Interface mutations in a nanobody designed against Arabidopsis LURP-one-related 7

The starting design was a 120-residue nanobody, modelled with its CDR2 and CDR3 loops lying against Protein LURP-one-related 7 from Arabidopsis thaliana. All structures and binding effects described here were computed rather than measured.

Target sequence: MADSETPYHPDPEDLRRIPVDLFASKKLPGLSSGDLGFADSSEHLVFILRKSSSSLKSLLDSSGVPLFSISRLHNGVWELHKGDVEKRKDLVLTVKRTSKRFSKTESEVSFAGESSENLVIKGVPFQKSCTIYSQDSIVAQTSLMYKLRQIYVGRSKFRLTIFPGSIDHSLVVAMVAIFLQG

Starting nanobody: ELQLVESGGGLVQAGGSLTVSCAASGFTFDDYAMGWSRQAPGKERELVAGITSGGSTYYADTVKGRFTISRDNAKNTLYLQMNSLKPEDTAMYYCAAEPYFGEWSDFDYWGQGTQVTVSG

Co-folded model of the target and the binder:
């Protein structure tokens, strides 16, 4: 029972596509209080991050269907499982901090099943700084968004840019959510 | 309701050390990112250090290597250990909390502050 999916291998045709931006915010049309939404450039929800308990969160699609559950183990390792937060099923990946130097953090993503390729996440979680690497290639990167009114409200919003590649955007969002919380 | 109460401020000589702490109540402490900000007279408020719910830290360049932020989730307490203090560190130090999801730099909740004065 090997995992037949390799999360990131650049496809030449994917390199012709443009990057996709998602905008993270707690104040979006249709978003329930307490949730973090990821929306496209037209403010249509694409993913929702919902807290179920202090150590368990759910990533949902725009219709509220559970995609993944996110959990933090007592040893600081994070796990991503398919499906409902109440019943953890297939393990998809783990994220483990591998380095912390002053404010900078590095984490490694290990996919379940047989995979020879891990991802590395680098950044400053408190400042919503996060870049996901596959070897030397950038898979995704966050940036802060500021407008006059948003600066007035604070840094509650950030942009996630997902570069062309074979990795499912929901997995990218989950990895970002994990890194920025841990 | 959420409350943040700082303590441990005082007068200290340059080169000295001081620990300030913040007792939190009224919320699930583990779920919040926490931070220390400071404001000197006539200056804008400055984020000094931050710590996520998962324990990742941030330090302003002006304090990096000298200050250490930490949290004790069992005691609902946030700490800032300040070493090698300089007169420029003189300020009112505020404990702050940010909701778990996505609001790191605009803290929703603030304490009343504790004064740290460094004589040189």
């Amino acid at each position: 029972m090997a995992d037949s999916e390799t999360p990131y291998h650049p496809d030449p045709e994917d390199l012709r596509r443009i990057p996709v931006d998602l905008f993270a915010s707690k104040k979006l049309p249709g978003l329930s209080s307490g949730d973090l939404g990821f929306a496209d450039s037209s403010e249509h929800l694409v993913f929702i991050l919902r807290k179920s308990s202090s150590s368990l969160k759910s990533l949902l699609d725009s219709s509220g269907v559970p995609l993944f559950s996110i959990s933090r183990l007592h040893n600081g390792v994070w796990e991503l499982h398919k499906g409902d937060v109440e019943k953890r099923k297939d393990l998809v990946l783990t994220v483990k901090r591998t380095s912390k130097r002053f404010s900078k953090t590095e984490s490694e993503v290990s996919f379940a099943g047989e995979s020879s390729e891990n991802l590395v996440i680098k950044g400053v979680p408190f400042q919503k700084s996060c870049t996901i690497y596959s070897q030397d290639s950038i898979v995704a990167q966050t940036s802060l968004m500021y407008k006059l009114r948003q600066i007035y409200v604070g840094r509650s919003k950030f942009r996630l840019t997902i570069f062309p590649g074979s990795i499912d955007h929901s997995l990218v969002v989950a990895m970002v959510a994990i890194f920025l919380q841990g | 309701e959420l409350q943040l109460v700082e303590s441990g401020g005082g007068l200290v000589q340059a080169g000295g050390s001081l620990t300030v702490s913040c007792a939190a109540s009224g919320f699930t402490f583990d779920d919040y990112a926490m931070g220390w900000s400071r404001q000197a007279p006539g200056k804008e408020r400055e984020l000094v250090a931050g710590i996520t719910s998962g324990g990742s830290t941030y330090y302003a360049d002006t304090v990096k290597g000298r200050f250490t932020i930490s949290r004790d989730n069992a005691k609902n307490t946030l700490y800032l250990q300040m070493n090698s203090l300089k007169p420029e560190d003189t300020a009112m130090y505020y404990c702050a909390a940010e909701p778990y999801f996505g609001e790191w730099s605009d803290f929703d909740y603030w304490g009343q502050g504790t004064q740290v004065t460094v004589s040189g």

Residues are numbered sequentially along each chain, not by an antibody scheme. In the starting model, binder L47, T52, Y58 and F107 gathered around target F126, while CDR2 hydrogen-bonded to target R72, R97, K100, S103, Q181 and G182. In CDR3, binder Y100 and F101 covered a patch formed by target L36, L49, K51 and K57. This design was the first lead, and each mutant was built from and compared with the current lead.

(1) Against the current lead, the E98->D/P99->E/Y100->L mutant tied on predicted affinity and was not kept. The shorter acid at position 98 moved its salt bridge from target K128 to K26, and binder E99 paired with target K51, where proline had made no lasting contact. Binder L100 lay against target K26, L36 and K57 but lacked the tyrosine's hydrogen bond to target Q181. The gains and losses may have cancelled.

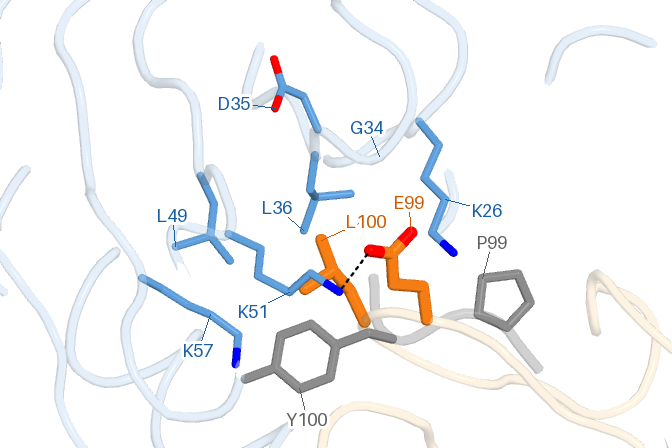
Y100->L and P99->E, with old side chains in gray and new ones in orange, beside target residues including K26, L36, K51 and K57 in blue. These views use one predicted model apiece and draw its polar contacts as dashes; only those that persist from model to model count as bonds in the text.

(2) The G55->Y/Y58->T/P99->D mutations spared predicted affinity for the target, leaving the lead unchanged. In a shifted pose, binder Y55 only grazed target K100, to which the glycine backbone had hydrogen-bonded. The smaller T58 kept target F126 but no longer reached Q127. Binder D99 formed a salt bridge with target K51, possibly offsetting these losses.

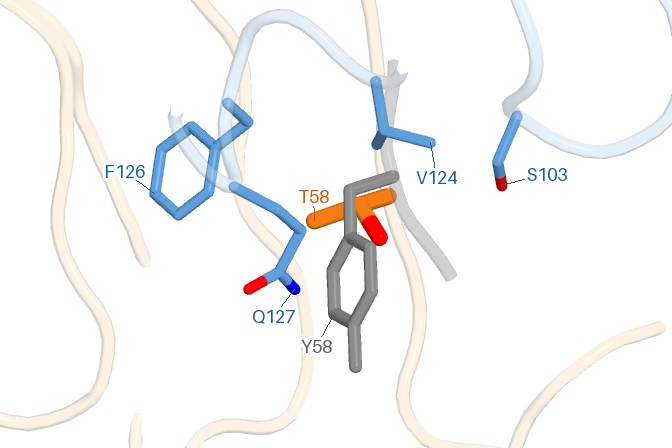
Y58->T beside target S103, V124, F126 and Q127.

(3) With P99->G/S105->L/F107->Y, predicted binding got worse, and the mutant was dropped. Binder S105 had rested on target R155, and binder F107 on target F126. The mutant could not be placed reliably, so its contacts offered no explanation. Glycine may have loosened the loop, or the added hydroxyl may have suited the nonpolar contact poorly.

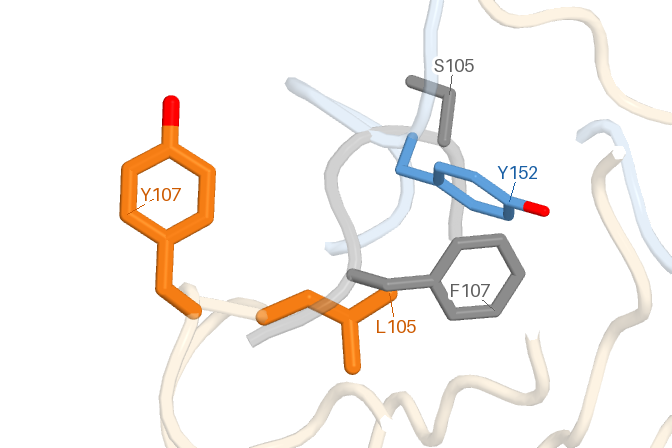
S105->L and F107->Y with target Y152, the old binder superimposed on the new pose.

(4) The S53->E/E98->D/P99->Q mutant won on predicted affinity and became the current lead. Binder E53 lost the serine's backbone hydrogen bond to target R72 but stayed bonded to target Q181. Position 98 traded its salt bridge with target K128 for bridges with K26 and K157. Unlike proline, binder Q99 engaged the target, lying against K51 and hydrogen-bonding to the G34 backbone. Closer polar matching to this lysine-rich surface plausibly outweighed the lost bridge between binder D31 and target K51, although no single mutation could be credited.

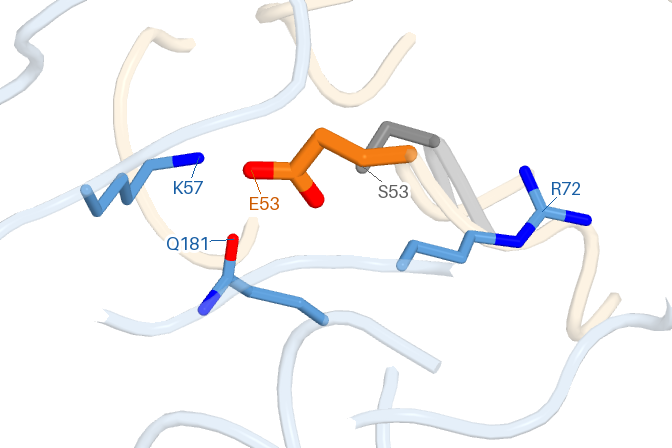
S53->E beside target K57, R72 and Q181.

(5) The W104->L mutation left predicted affinity essentially intact and was not carried forward. The tryptophan had no persistent partner in the current lead, whereas leucine touched target F126 and Y146. Binder D31 regained target K51, but binder F101 lost target F158. The added nonpolar contact apparently brought no net benefit.

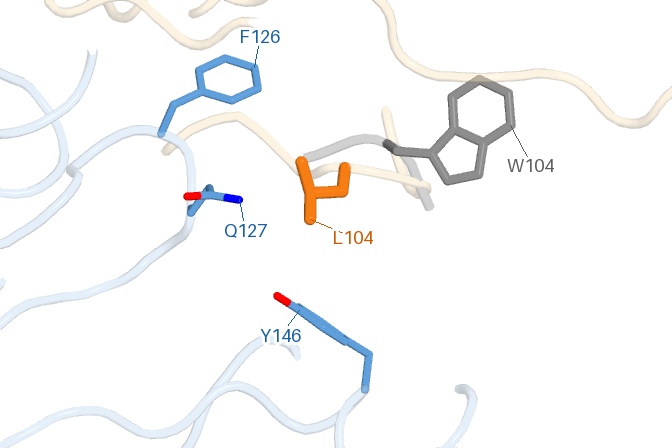
W104->L beside target F126, Q127 and Y146.

(6) With Y58->K, predicted binding got far worse, and tyrosine was retained. Its ring had packed against target F126 and Q127, with a hydrogen bond to the latter. The lysine mutant yielded no dependable pose. Since threonine had been tolerated in mutant 2, albeit with other mutations, the trouble may have been positive charge near an already basic surface as much as loss of the ring.

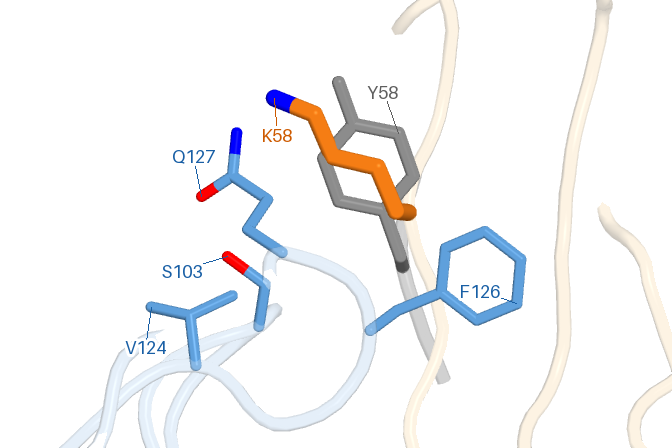
Y58->K beside target S103, V124, F126 and Q127.

(7) Against the current lead, the E103->Y mutant tied on computed affinity and was set aside. Glutamate had formed a salt bridge with target K128 and touched Y146. Tyrosine spread across target K128, L144 and G154 through S156, hydrogen-bonding to the backbone of R155 and K157. This broader footprint may only have repaid the lost bridge and other lost contacts, including that of binder L47 with target F126.

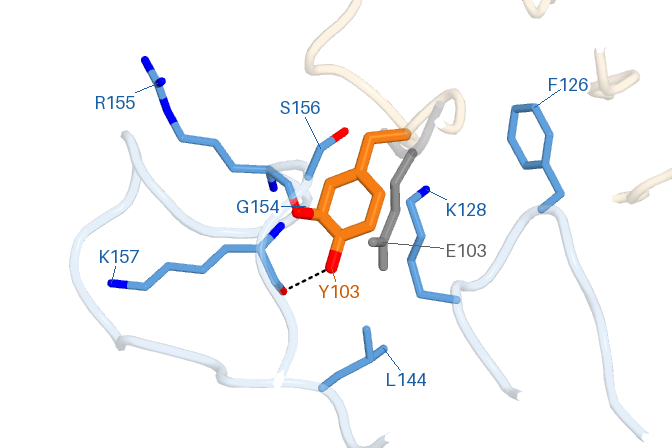
E103->Y beside target F126, K128, L144 and G154 through K157.

(8) The Y100->W/S105->W mutations boosted predicted affinity, and both entered the lead. Binder W100 kept the tyrosine's packing against target K26, D35, L36, L49 and K57 and extended it to R50 and K51. It retained the hydrogen bond to target G34, lost that to L49, and bonded through its backbone to K157. Binder W105 found no stable partner where serine had brushed target Y146. The larger ring at position 100, well suited to leucines and the aliphatic stems of lysines, was therefore the likelier cause, though it was not tested alone.

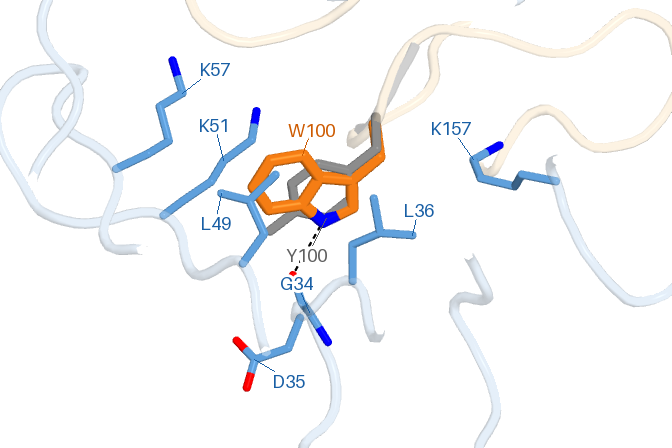
Y100->W beside target G34, D35, L36, L49, K51, K57 and K157.

(9) When it came to I51->L/T52->Y/E53->H/G54->T, predicted binding got far worse, and the lead stood. Binder I51 had been marginal, but T52 had packed against target F126, E53 had paired with target K57, and both T52 and G54 had hydrogen-bonded to the target Q181 backbone. No reliable pose emerged. Bulkier side chains probably crowded this close-fitting turn, and removing the acid may have added to the cost.

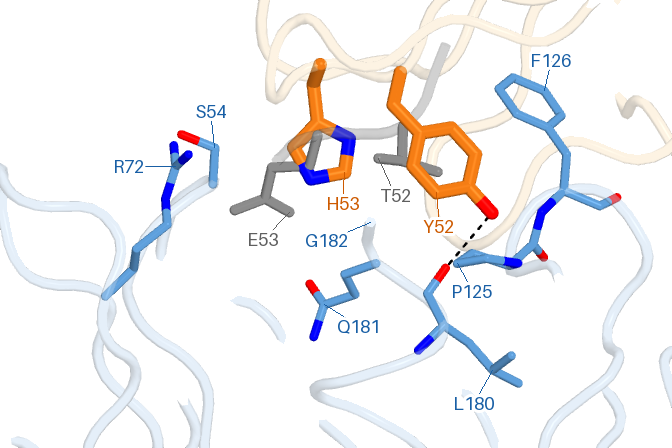
T52->Y and E53->H with target residues including R72, P125, F126 and Q181.

(10) The S56->D/D106->Q/F107->V/D108->W mutant lost heavily on predicted affinity and was discarded. Binder S56 had hydrogen-bonded to target R97 and G182, and binder F107 had leaned on target F126. Target K26 had been held by the backbone of binder D106 and a salt bridge from binder D108. With several contacts altered at once and no trustworthy pose, the loss could not be assigned to one mutation.

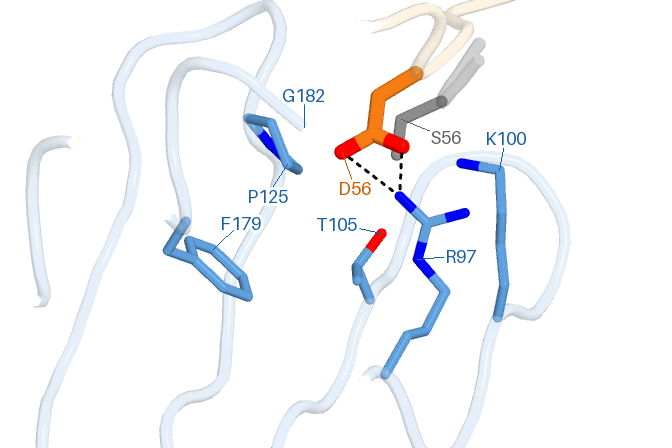
S56->D with target residues including R97, K100, P125 and G182.

(11) The F27->R/G35->A/E103->Y/W104->S mutations boosted predicted affinity, and this mutant became the current lead. The methyl group of binder A35 reached target F126, which glycine had not, while binder Y103 exchanged a salt bridge with target K157 for packing on L144. Binder R27 and S104 made no sustained contact. Elsewhere, binder D31, G54 and T57 recovered polar links to target K51, R97 and K100, respectively. Fuller packing around target F126 and a better-seated CDR2 could explain the gain; E103->Y alone had been neutral on an earlier lead.

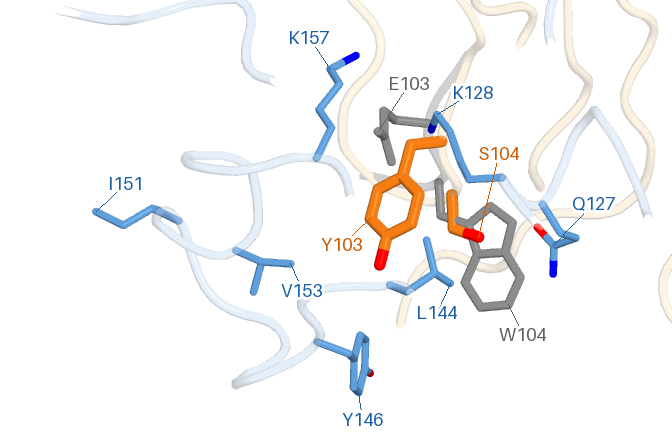
E103->Y and W104->S with target residues including Q127, K128, L144 and K157.

(12) With S104->P, predicted binding stayed about where it was, and serine was kept. Neither residue held on to the target. Small exchanges occurred elsewhere, as binder E53 lost its bridge to target R72 and met W78, and binder Y59 reached target F102. The loop seemed to tolerate a more rigid residue here.

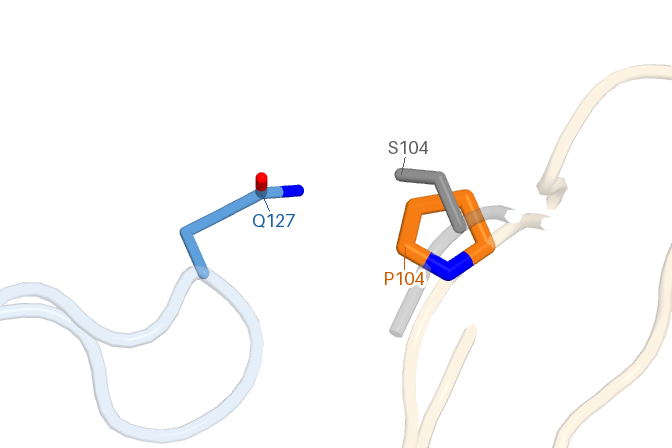
S104->P with target Q127.

(13) The S104->D mutant tied with the current lead on predicted affinity and did not replace it. Aspartate, like serine, had no steady partner, suggesting that negative charge did little for this basic target unless it was paired. Binder W100 gained a backbone hydrogen bond to target K157, while binder A35 lost touch with target F126.

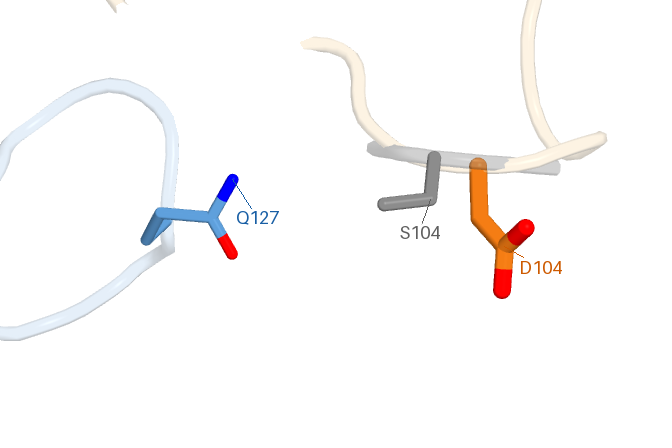
S104->D with target Q127.

(14) The I51->A/W100->D mutations severely compromised predicted affinity and were rejected. Binder position 51 only skimmed target F126 before and after. In a shifted pose, binder D100 formed salt bridges with target K27 and K157 but abandoned the patch around target L36 and L49, and binder D31 lost target K51. Charge pairing apparently could not replace the tryptophan's broad packing, although A51 may also have unsettled CDR2.

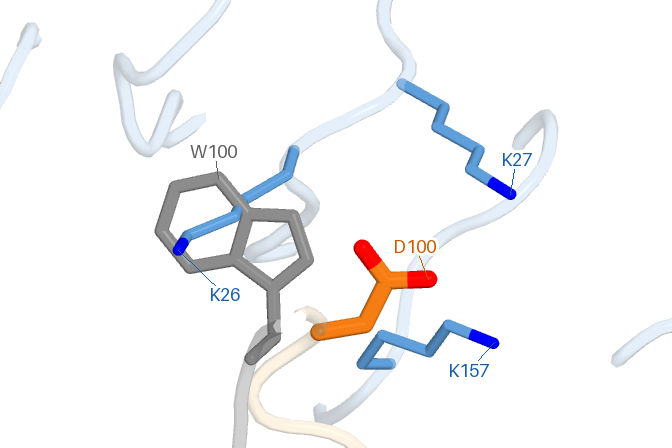
W100->D with target K26, K27 and K157, the old binder superimposed on the new pose.

The best design was mutant 11, which accumulated F27->R/G35->A/S53->E/E98->D/P99->Q/Y100->W/E103->Y/W104->S/S105->W. It was predicted to bind far better than the starting design, with a confidently modelled interface.

Final nanobody: ELQLVESGGGLVQAGGSLTVSCAASGRTFDDYAMAWSRQAPGKERELVAGITEGGSTYYADTVKGRFTISRDNAKNTLYLQMNSLKPEDTAMYYCAADQWFGYSWDFDYWGQGTQVTVSG

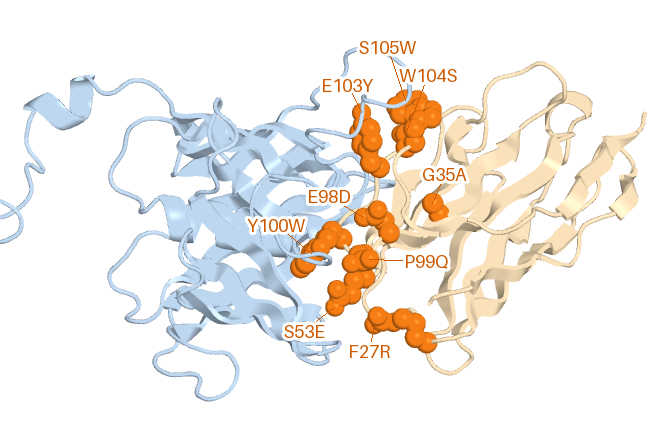
The final complex, with the target in pale blue, the binder in pale orange and side chains that differ from the start as orange spheres.

Overall, the predictions favored two nonpolar anchors with polar contacts around them. One was a large aromatic at binder position 100, covering target L36, L49 and nearby lysines, with binder F101 against target F158, A177 and L180. The other enclosed target F126 with binder A35, L47, T52, Y58 and F107. Small residues at binder positions 54 to 56 suited hydrogen bonding to target R97, K100, Q181 and G182, while acids at binder positions 31, 53, 98 and 108 met target K51, K57, R72 and K26. Binder position 104 accepted varied side chains. The predictions argued against lysine at position 58 and, on the less specific evidence of combined mutations, against a small acid at 100, added bulk in the CDR2 turn, and replacing S56, F107 or D108.